Mutations in an antibody Fv modelled against an inosine/xanthosine triphosphatase

The target is the inosine/xanthosine triphosphatase of Lacihabitans soyangensis, possibly a single domain of it: MMKRVIVASKNPVKVKATQIGFESMFDQQKFVFEGVEVGSGVSDQPMGDEETFNGAYNRAVKAREQFSNADFWVGIEGGNIAHNPTEMEAMAWIVVLNQTKMGKARTAGFFLPKKCLVLK

The starting Fv is: VH: EVKLVESGEGLVKPGGSLKLSCAASGFSFDDYEMSWVRQTPEKRLDWVAYIRRYTDSKYYADTVKGRFTISRDNARNTLYLQMSSLKSEDTAMYYCTRVVVEQGQEIFDVWGTGTTVTVSS VL: DIVMTQSQKFMSTSVGDRVSVTCKASQNINKYLAWYQQKSGQSPKVVIYSASTRFSGVPDRFTGSGSGTDFTLTISNVQSEDLAEYFCHQDYSDSTTFGGGTKLEIK

Computed backbone of the complex, before any changes:
Amino acid sequence: MMKRVIVASKNPVKVKATQIGFESMFDQQKFVFEGVEVGSGVSDQPMGDEETFNGAYNRAVKAREQFSNADFWVGIEGGNIAHNPTEMEAMAWIVVLNQTKMGKARTAGFFLPKKCLVLK
Amino acid sequence: EVKLVESGEGLVKPGGSLKLSCAASGFSFDDYEMSWVRQTPEKRLDWVAYIRRYTDSKYYADTVKGRFTISRDNARNTLYLQMSSLKSEDTAMYYCTRVVVEQGQEIFDVWGTGTTVTVSS
Amino acid sequence: DIVMTQSQKFMSTSVGDRVSVTCKASQNINKYLAWYQQKSGQSPKVVIYSASTRFSGVPDRFTGSGSGTDFTLTISNVQSEDLAEYFCHQDYSDSTTFGGGTKLEIK
């Protein structure tokens, strides 16, 4: 049986990242990847590690609920972490669900210029 | 308009080699998985090979594994099929196909016009 | 490999009639079945996917049904342009396979 992966975003960058990650981990198996539109339940630019994780998790759960005929559901949410008034880190959480289990990973972050800190 | 045009038709002897090309136009070639499907003289359709977008991972039907190589050149919007150790059973019309995913299913949504490969003594 | 069987090689019908083309899978393929139409001298084109979903631009008279192992393509109010060969195709396994085809003839 060919395994089917729902990516909880239509964003090509997120679909591509999922393909790279799955094929790196499972190089002997072909997967079908499909991006779908779901909401995150968090702000457009989540602030803090927990809000960003919840966004990725919520996307994966909503995708599993709405597109249940698959093997894996992947949520990816980008967000920001304010370490102090002058340092803000951009990163992303990745959540992978199957029927019963969750895997999670956080990307390496990068620090934003101060000018970006005054935008919502 | 979305278009796929194959080339490289040939008559070869068993054990010979041939390279097929497929020129793509009218769409963002890099963003699609691509495949080769062949139709035998008896009109049977056989999937041959598949190449993933982005990662260029390659998958083959068991009957051609080790003998055929699919590849792509995204800068030239071209798909290739390098065939070697050809057998009479490889005689077919070879179609270049574009792959899309709908409701978790991969479908061949665009087909080229086909190019003929004949393997005969 | 999953064997896709179309037991009827040829079918004859008349304009306005209703015809059904059948396809059996050698194992449960869920809903991962497509139907391709090939007119003489042309490349195949997809008409149905996910067993019952019409591809864009396909007339309402084309209906797909079935799941598991038994699938049917039904053409109601058959038109002369429906003269073609019809192939089922499974995408359940990574070694995807086609049925042997059913040639629809209009008399």

The site spans a helix (Lys16, Gln19, Ile20, Glu23), strands (Arg4, Ile6, Val32, Glu34) and loops (Met1, Met2, Lys30, Asn69, Ala70). Binder residues carry H: or L: and are numbered sequentially along each chain; unprefixed residues belong to the target. All structures and binding effects here are computed predictions, not experimental findings. Each mutant is compared with the parent sequence, the best design up to that point.

L:D94R replaces a CDR-L3 aspartate that rests against Lys30. The mutation is a large predicted loss for binding. No reliable bound structure emerges, but repulsion between arginine and the lysine is a plausible cause.

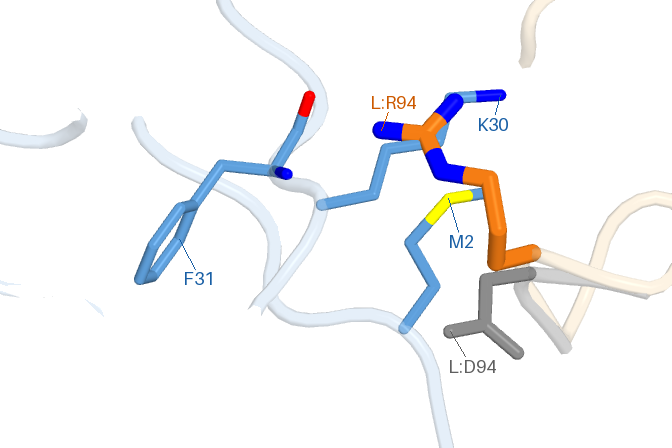
L:D94R, laid onto the parent's pose near Met2, Lys30 and Phe31, with the old side chain gray, the new one orange and target residues blue. Throughout, dashed lines are the polar contacts of just the one model drawn; the text follows the consensus of the predictions, so the two can differ.

L:Y92F removes the hydroxyl from a CDR-L3 tyrosine that packs against Met1 and hydrogen-bonds through its backbone to Met2 and Arg4. Against the parent sequence, the mutant is predicted to be far worse. Its placement is uncertain, and the old contacts offer no explanation, since phenylalanine could in principle make them all.

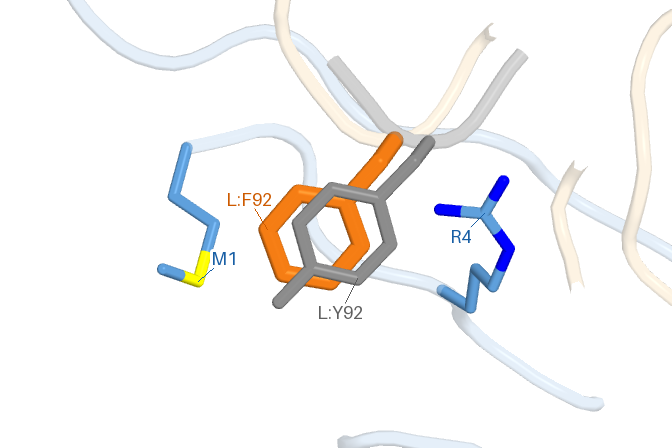
L:Y92F with Met1 and Arg4.

H:G104L adds a side chain in CDR-H3, where glycine makes backbone hydrogen bonds to Arg4 and Glu34. With this mutation, binding is expected to increase greatly. Leucine keeps those bonds and packs against Arg4, Ile6 and Ala70, probably filling a largely nonpolar space that glycine leaves empty. This mutant becomes the parent sequence.

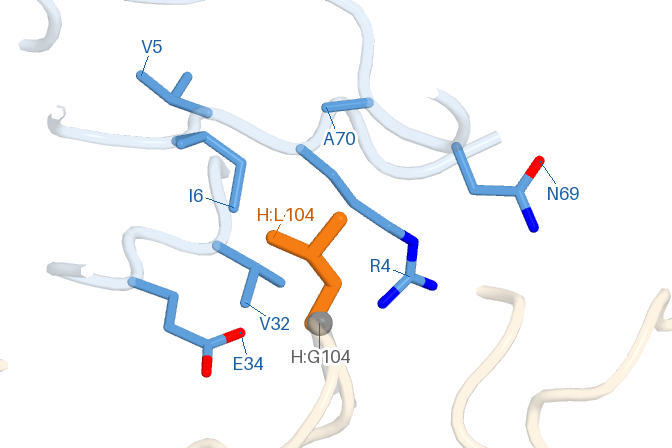
H:G104L among Arg4, Ile6, Glu34 and Ala70.

H:T55D alters a CDR-H2 threonine that lies against Ile20 and Glu23 and hydrogen-bonds to the latter. It is a predicted loss for binding. Aspartate gives up that bond and the Ile20 contact, while H:Ser57 also loses its bond to Glu23. Placing a negative charge beside the glutamate is the likely fault.

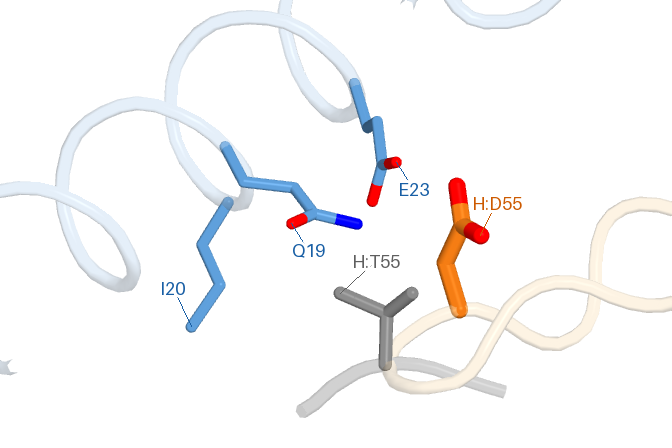
H:T55D with Gln19, Ile20 and Glu23.

H:Y54L changes the neighbouring tyrosine, which packs on Lys16. The comparison with the parent sequence predicts worse binding. Leucine still meets Lys16 and also reaches Gln19, although H:Arg52 loses its packing on Gln19. An aromatic face may suit the long, charged lysine better than a branched aliphatic group does.

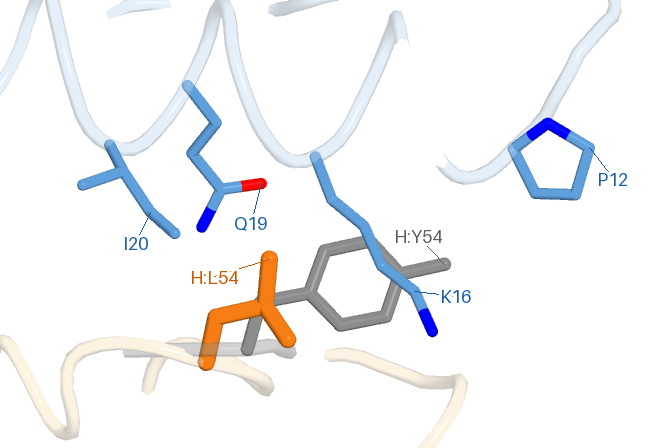
H:Y54L with Lys16, Gln19 and Ile20.

L:D94T returns to the aspartate beside Lys30. Once this variant is considered, binding is expected to increase relative to the parent sequence. Threonine packs on the same lysine and adds no contact, so the cause is unclear, but a negative charge appears unnecessary here. The mutation is carried forward alongside H:G104L.

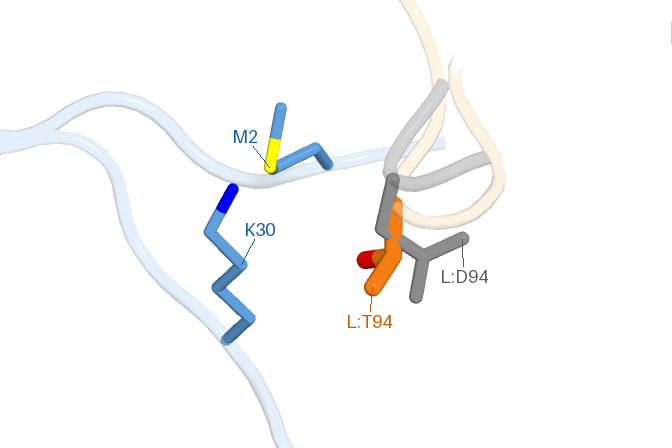
L:D94T with Met2 and Lys30.

H:D56G removes a CDR-H2 side chain that has no persistent contact with the target. It is predicted to be binding-neutral. Glycine makes none either, which probably accounts for the result, and the parent sequence is retained.

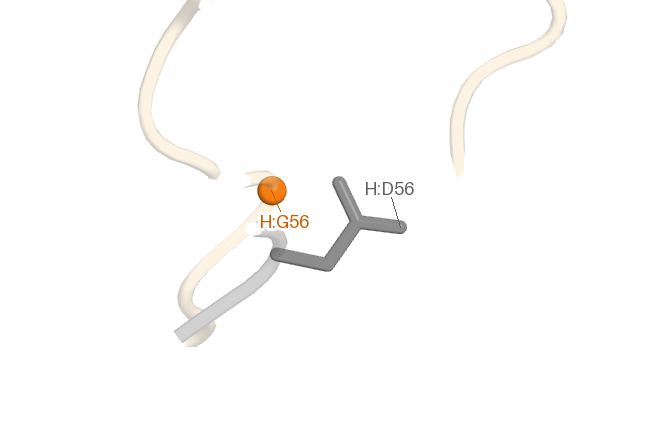
H:D56G, with no target residue near enough to draw.

H:D30S replaces a CDR-H1 aspartate that likewise makes no lasting contact. Mutant and parent come out about equivalent in predicted binding. Serine also stays clear of the target, suggesting that this charge matters little, and the mutation is not kept.

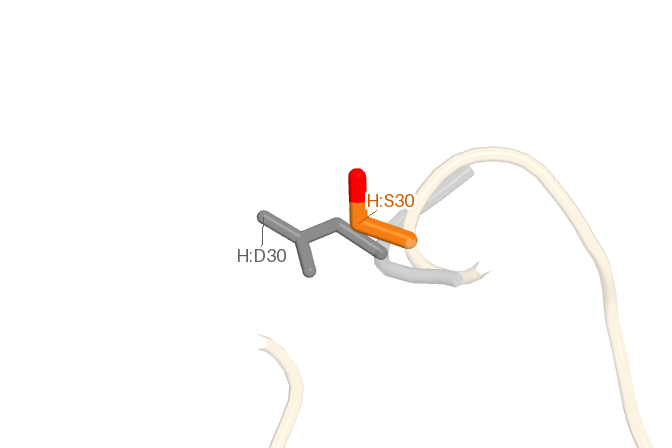
H:D30S, with no target residue close enough to show.

L:S93P alters a CDR-L3 serine that only grazes Met1 and Met2. Binding is expected to decrease relative to the parent sequence. Proline packs against Met2 and Lys30, but the backbone hydrogen bonds from L:Asp91 to Arg4 and from L:Tyr92 to Met2 disappear. Its rigid ring may distort the loop, at a cost the new packing does not repay.

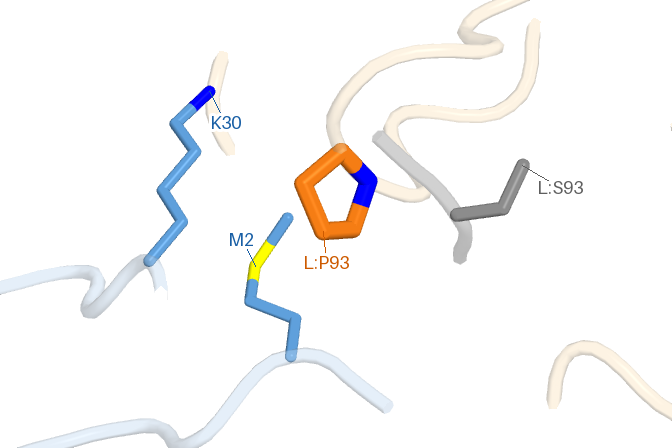
L:S93P near Met2 and Lys30, with the old binder laid onto the new pose.

L:Y32E replaces the CDR-L1 tyrosine that lies against Arg4. This is a large loss for modelled binding. Glutamate still packs there and even forms a salt bridge, while L:Tyr92 loses its backbone bond to the arginine. With L:Asp91 already pairing with Arg4, an aromatic ring is probably more useful than another acid.

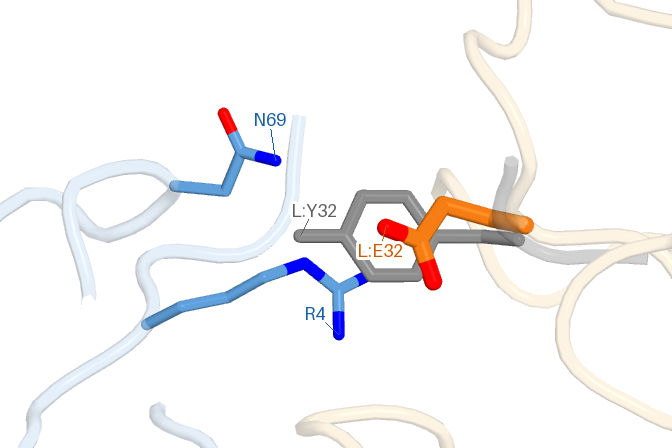
L:Y32E with Arg4 and Asn69.

H:E106Y changes a CDR-H3 glutamate that forms a salt bridge with Lys30 and packs on Val32. Set against the parent sequence, the prediction is far worse. Tyrosine touches Met2, Lys30 and Val32 and hydrogen-bonds to the Phe31 backbone, but the salt bridge is gone, as is the backbone bond between L:Tyr92 and Met2. Broader contact seems a poor substitute for the charge pair.

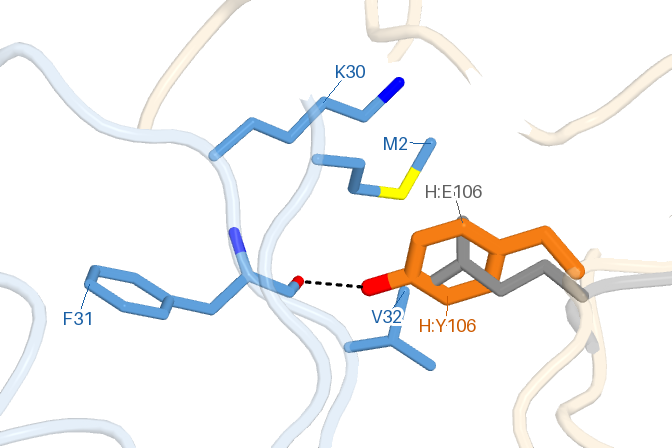
H:E106Y with Met2, Lys30, Phe31 and Val32.

H:V101M lengthens a CDR-H3 residue that sits on Val32 and Glu34. For this variant, binding is expected to fall. Methionine touches the same residues, so the contacts leave the result unexplained; compact valine may simply fit the strand better than a flexible chain.

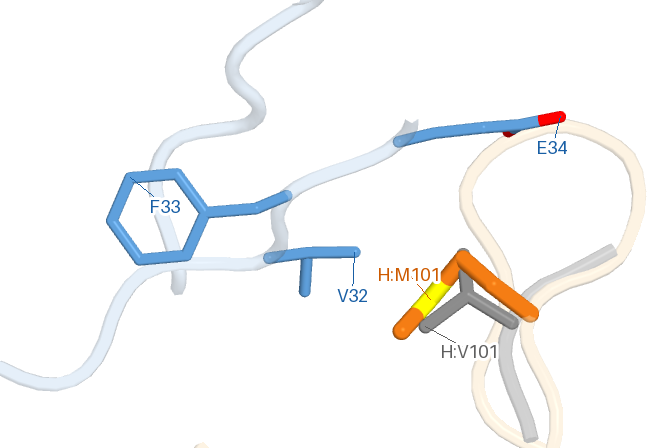
H:V101M with Val32, Phe33 and Glu34.

H:L104W enlarges the leucine nestled against Arg4, Ile6 and Ala70, whose backbone bonds to Arg4 and Glu34. The mutation is a large predicted loss for binding. The complex can no longer be modelled with confidence. The space that accepts leucine is probably too small for an indole ring.

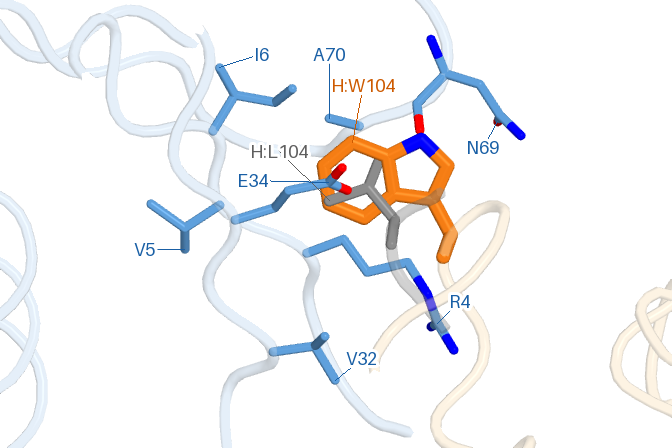
H:L104W among Arg4, Ile6, Glu34 and Ala70.

L:T94E puts an acid in place of the threonine that packs on Lys30. The mutant is predicted to be roughly equivalent to the parent sequence, which is retained. Glutamate packs on the lysine without forming a salt bridge. Since threonine and glutamate both fare better than aspartate, side-chain shape may matter more than the presence of a negative charge.

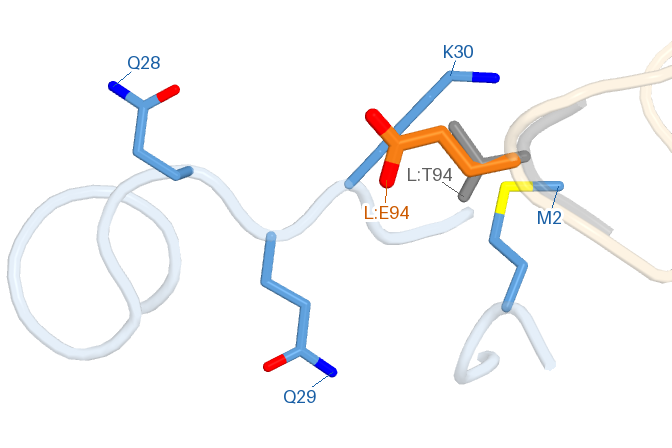
L:T94E with Met2, Gln28, Gln29 and Lys30.

H:R52S shortens a CDR-H2 arginine that forms a salt bridge with Glu23, hydrogen-bonds to the Phe31 backbone and packs on Phe33. With this substitution, binding is expected to increase relative to the parent sequence. Serine hydrogen-bonds to Gln19 and Glu23, while H:Arg53 gains packing on Gln19 and H:Tyr54 on Ile20. The smaller residue may let the loop settle against the helix, outweighing the lost salt bridge, lost bonds at H:Ser57 and L:Tyr92, and the approach of H:Glu33 to the like-charged Glu23. The mutation is kept.

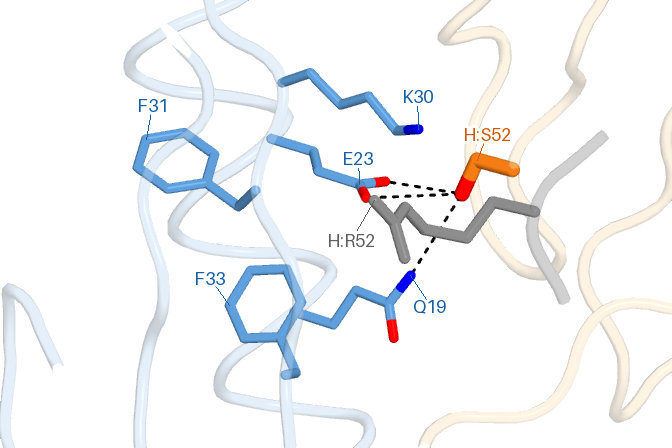
H:R52S with Gln19, Glu23, Phe31 and Phe33.

The best design overall is therefore H:G104L + L:D94T + H:R52S, which has a confidently modelled interface and is predicted to bind far better than the starting Fv: VH: EVKLVESGEGLVKPGGSLKLSCAASGFSFDDYEMSWVRQTPEKRLDWVAYISRYTDSKYYADTVKGRFTISRDNARNTLYLQMSSLKSEDTAMYYCTRVVVEQLQEIFDVWGTGTTVTVSS VL: DIVMTQSQKFMSTSVGDRVSVTCKASQNINKYLAWYQQKSGQSPKVVIYSASTRFSGVPDRFTGSGSGTDFTLTISNVQSEDLAEYFCHQDYSTSTTFGGGTKLEIK

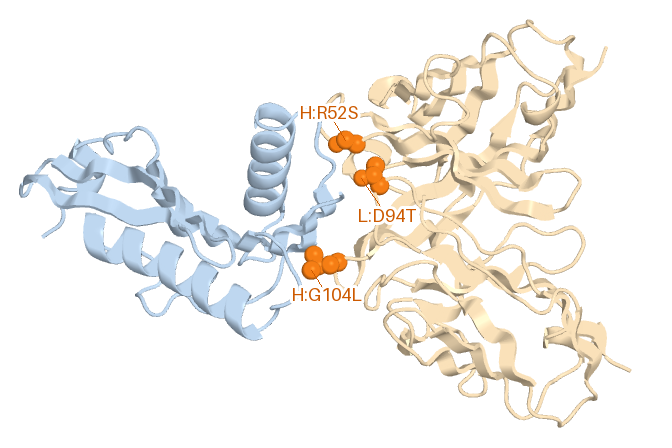
The final complex, with the target pale blue, the binder pale orange and side chains that differ from the start as orange spheres.

On the target's strands, the predictions favor a medium-sized hydrophobic residue at H:104, against Arg4, Ile6 and Ala70, and a compact valine at H:101. Around Arg4 and the N-terminus they favor tyrosines at L:32 and L:92; L:Asp91, never mutated, supplies the salt bridge. Lys30 is best met by glutamate at H:106 and threonine or glutamate at L:94. Along the helix, the preference is for small hydroxyl-bearing residues at H:52 and H:55 and an aromatic ring at H:54, whereas H:30 and H:56 appear to matter little. The same predictions argue against arginine beside Lys30, an acid at H:55 beside Glu23, tryptophan at H:104 and proline at L:93, and against assuming that an added contact or salt bridge will strengthen binding.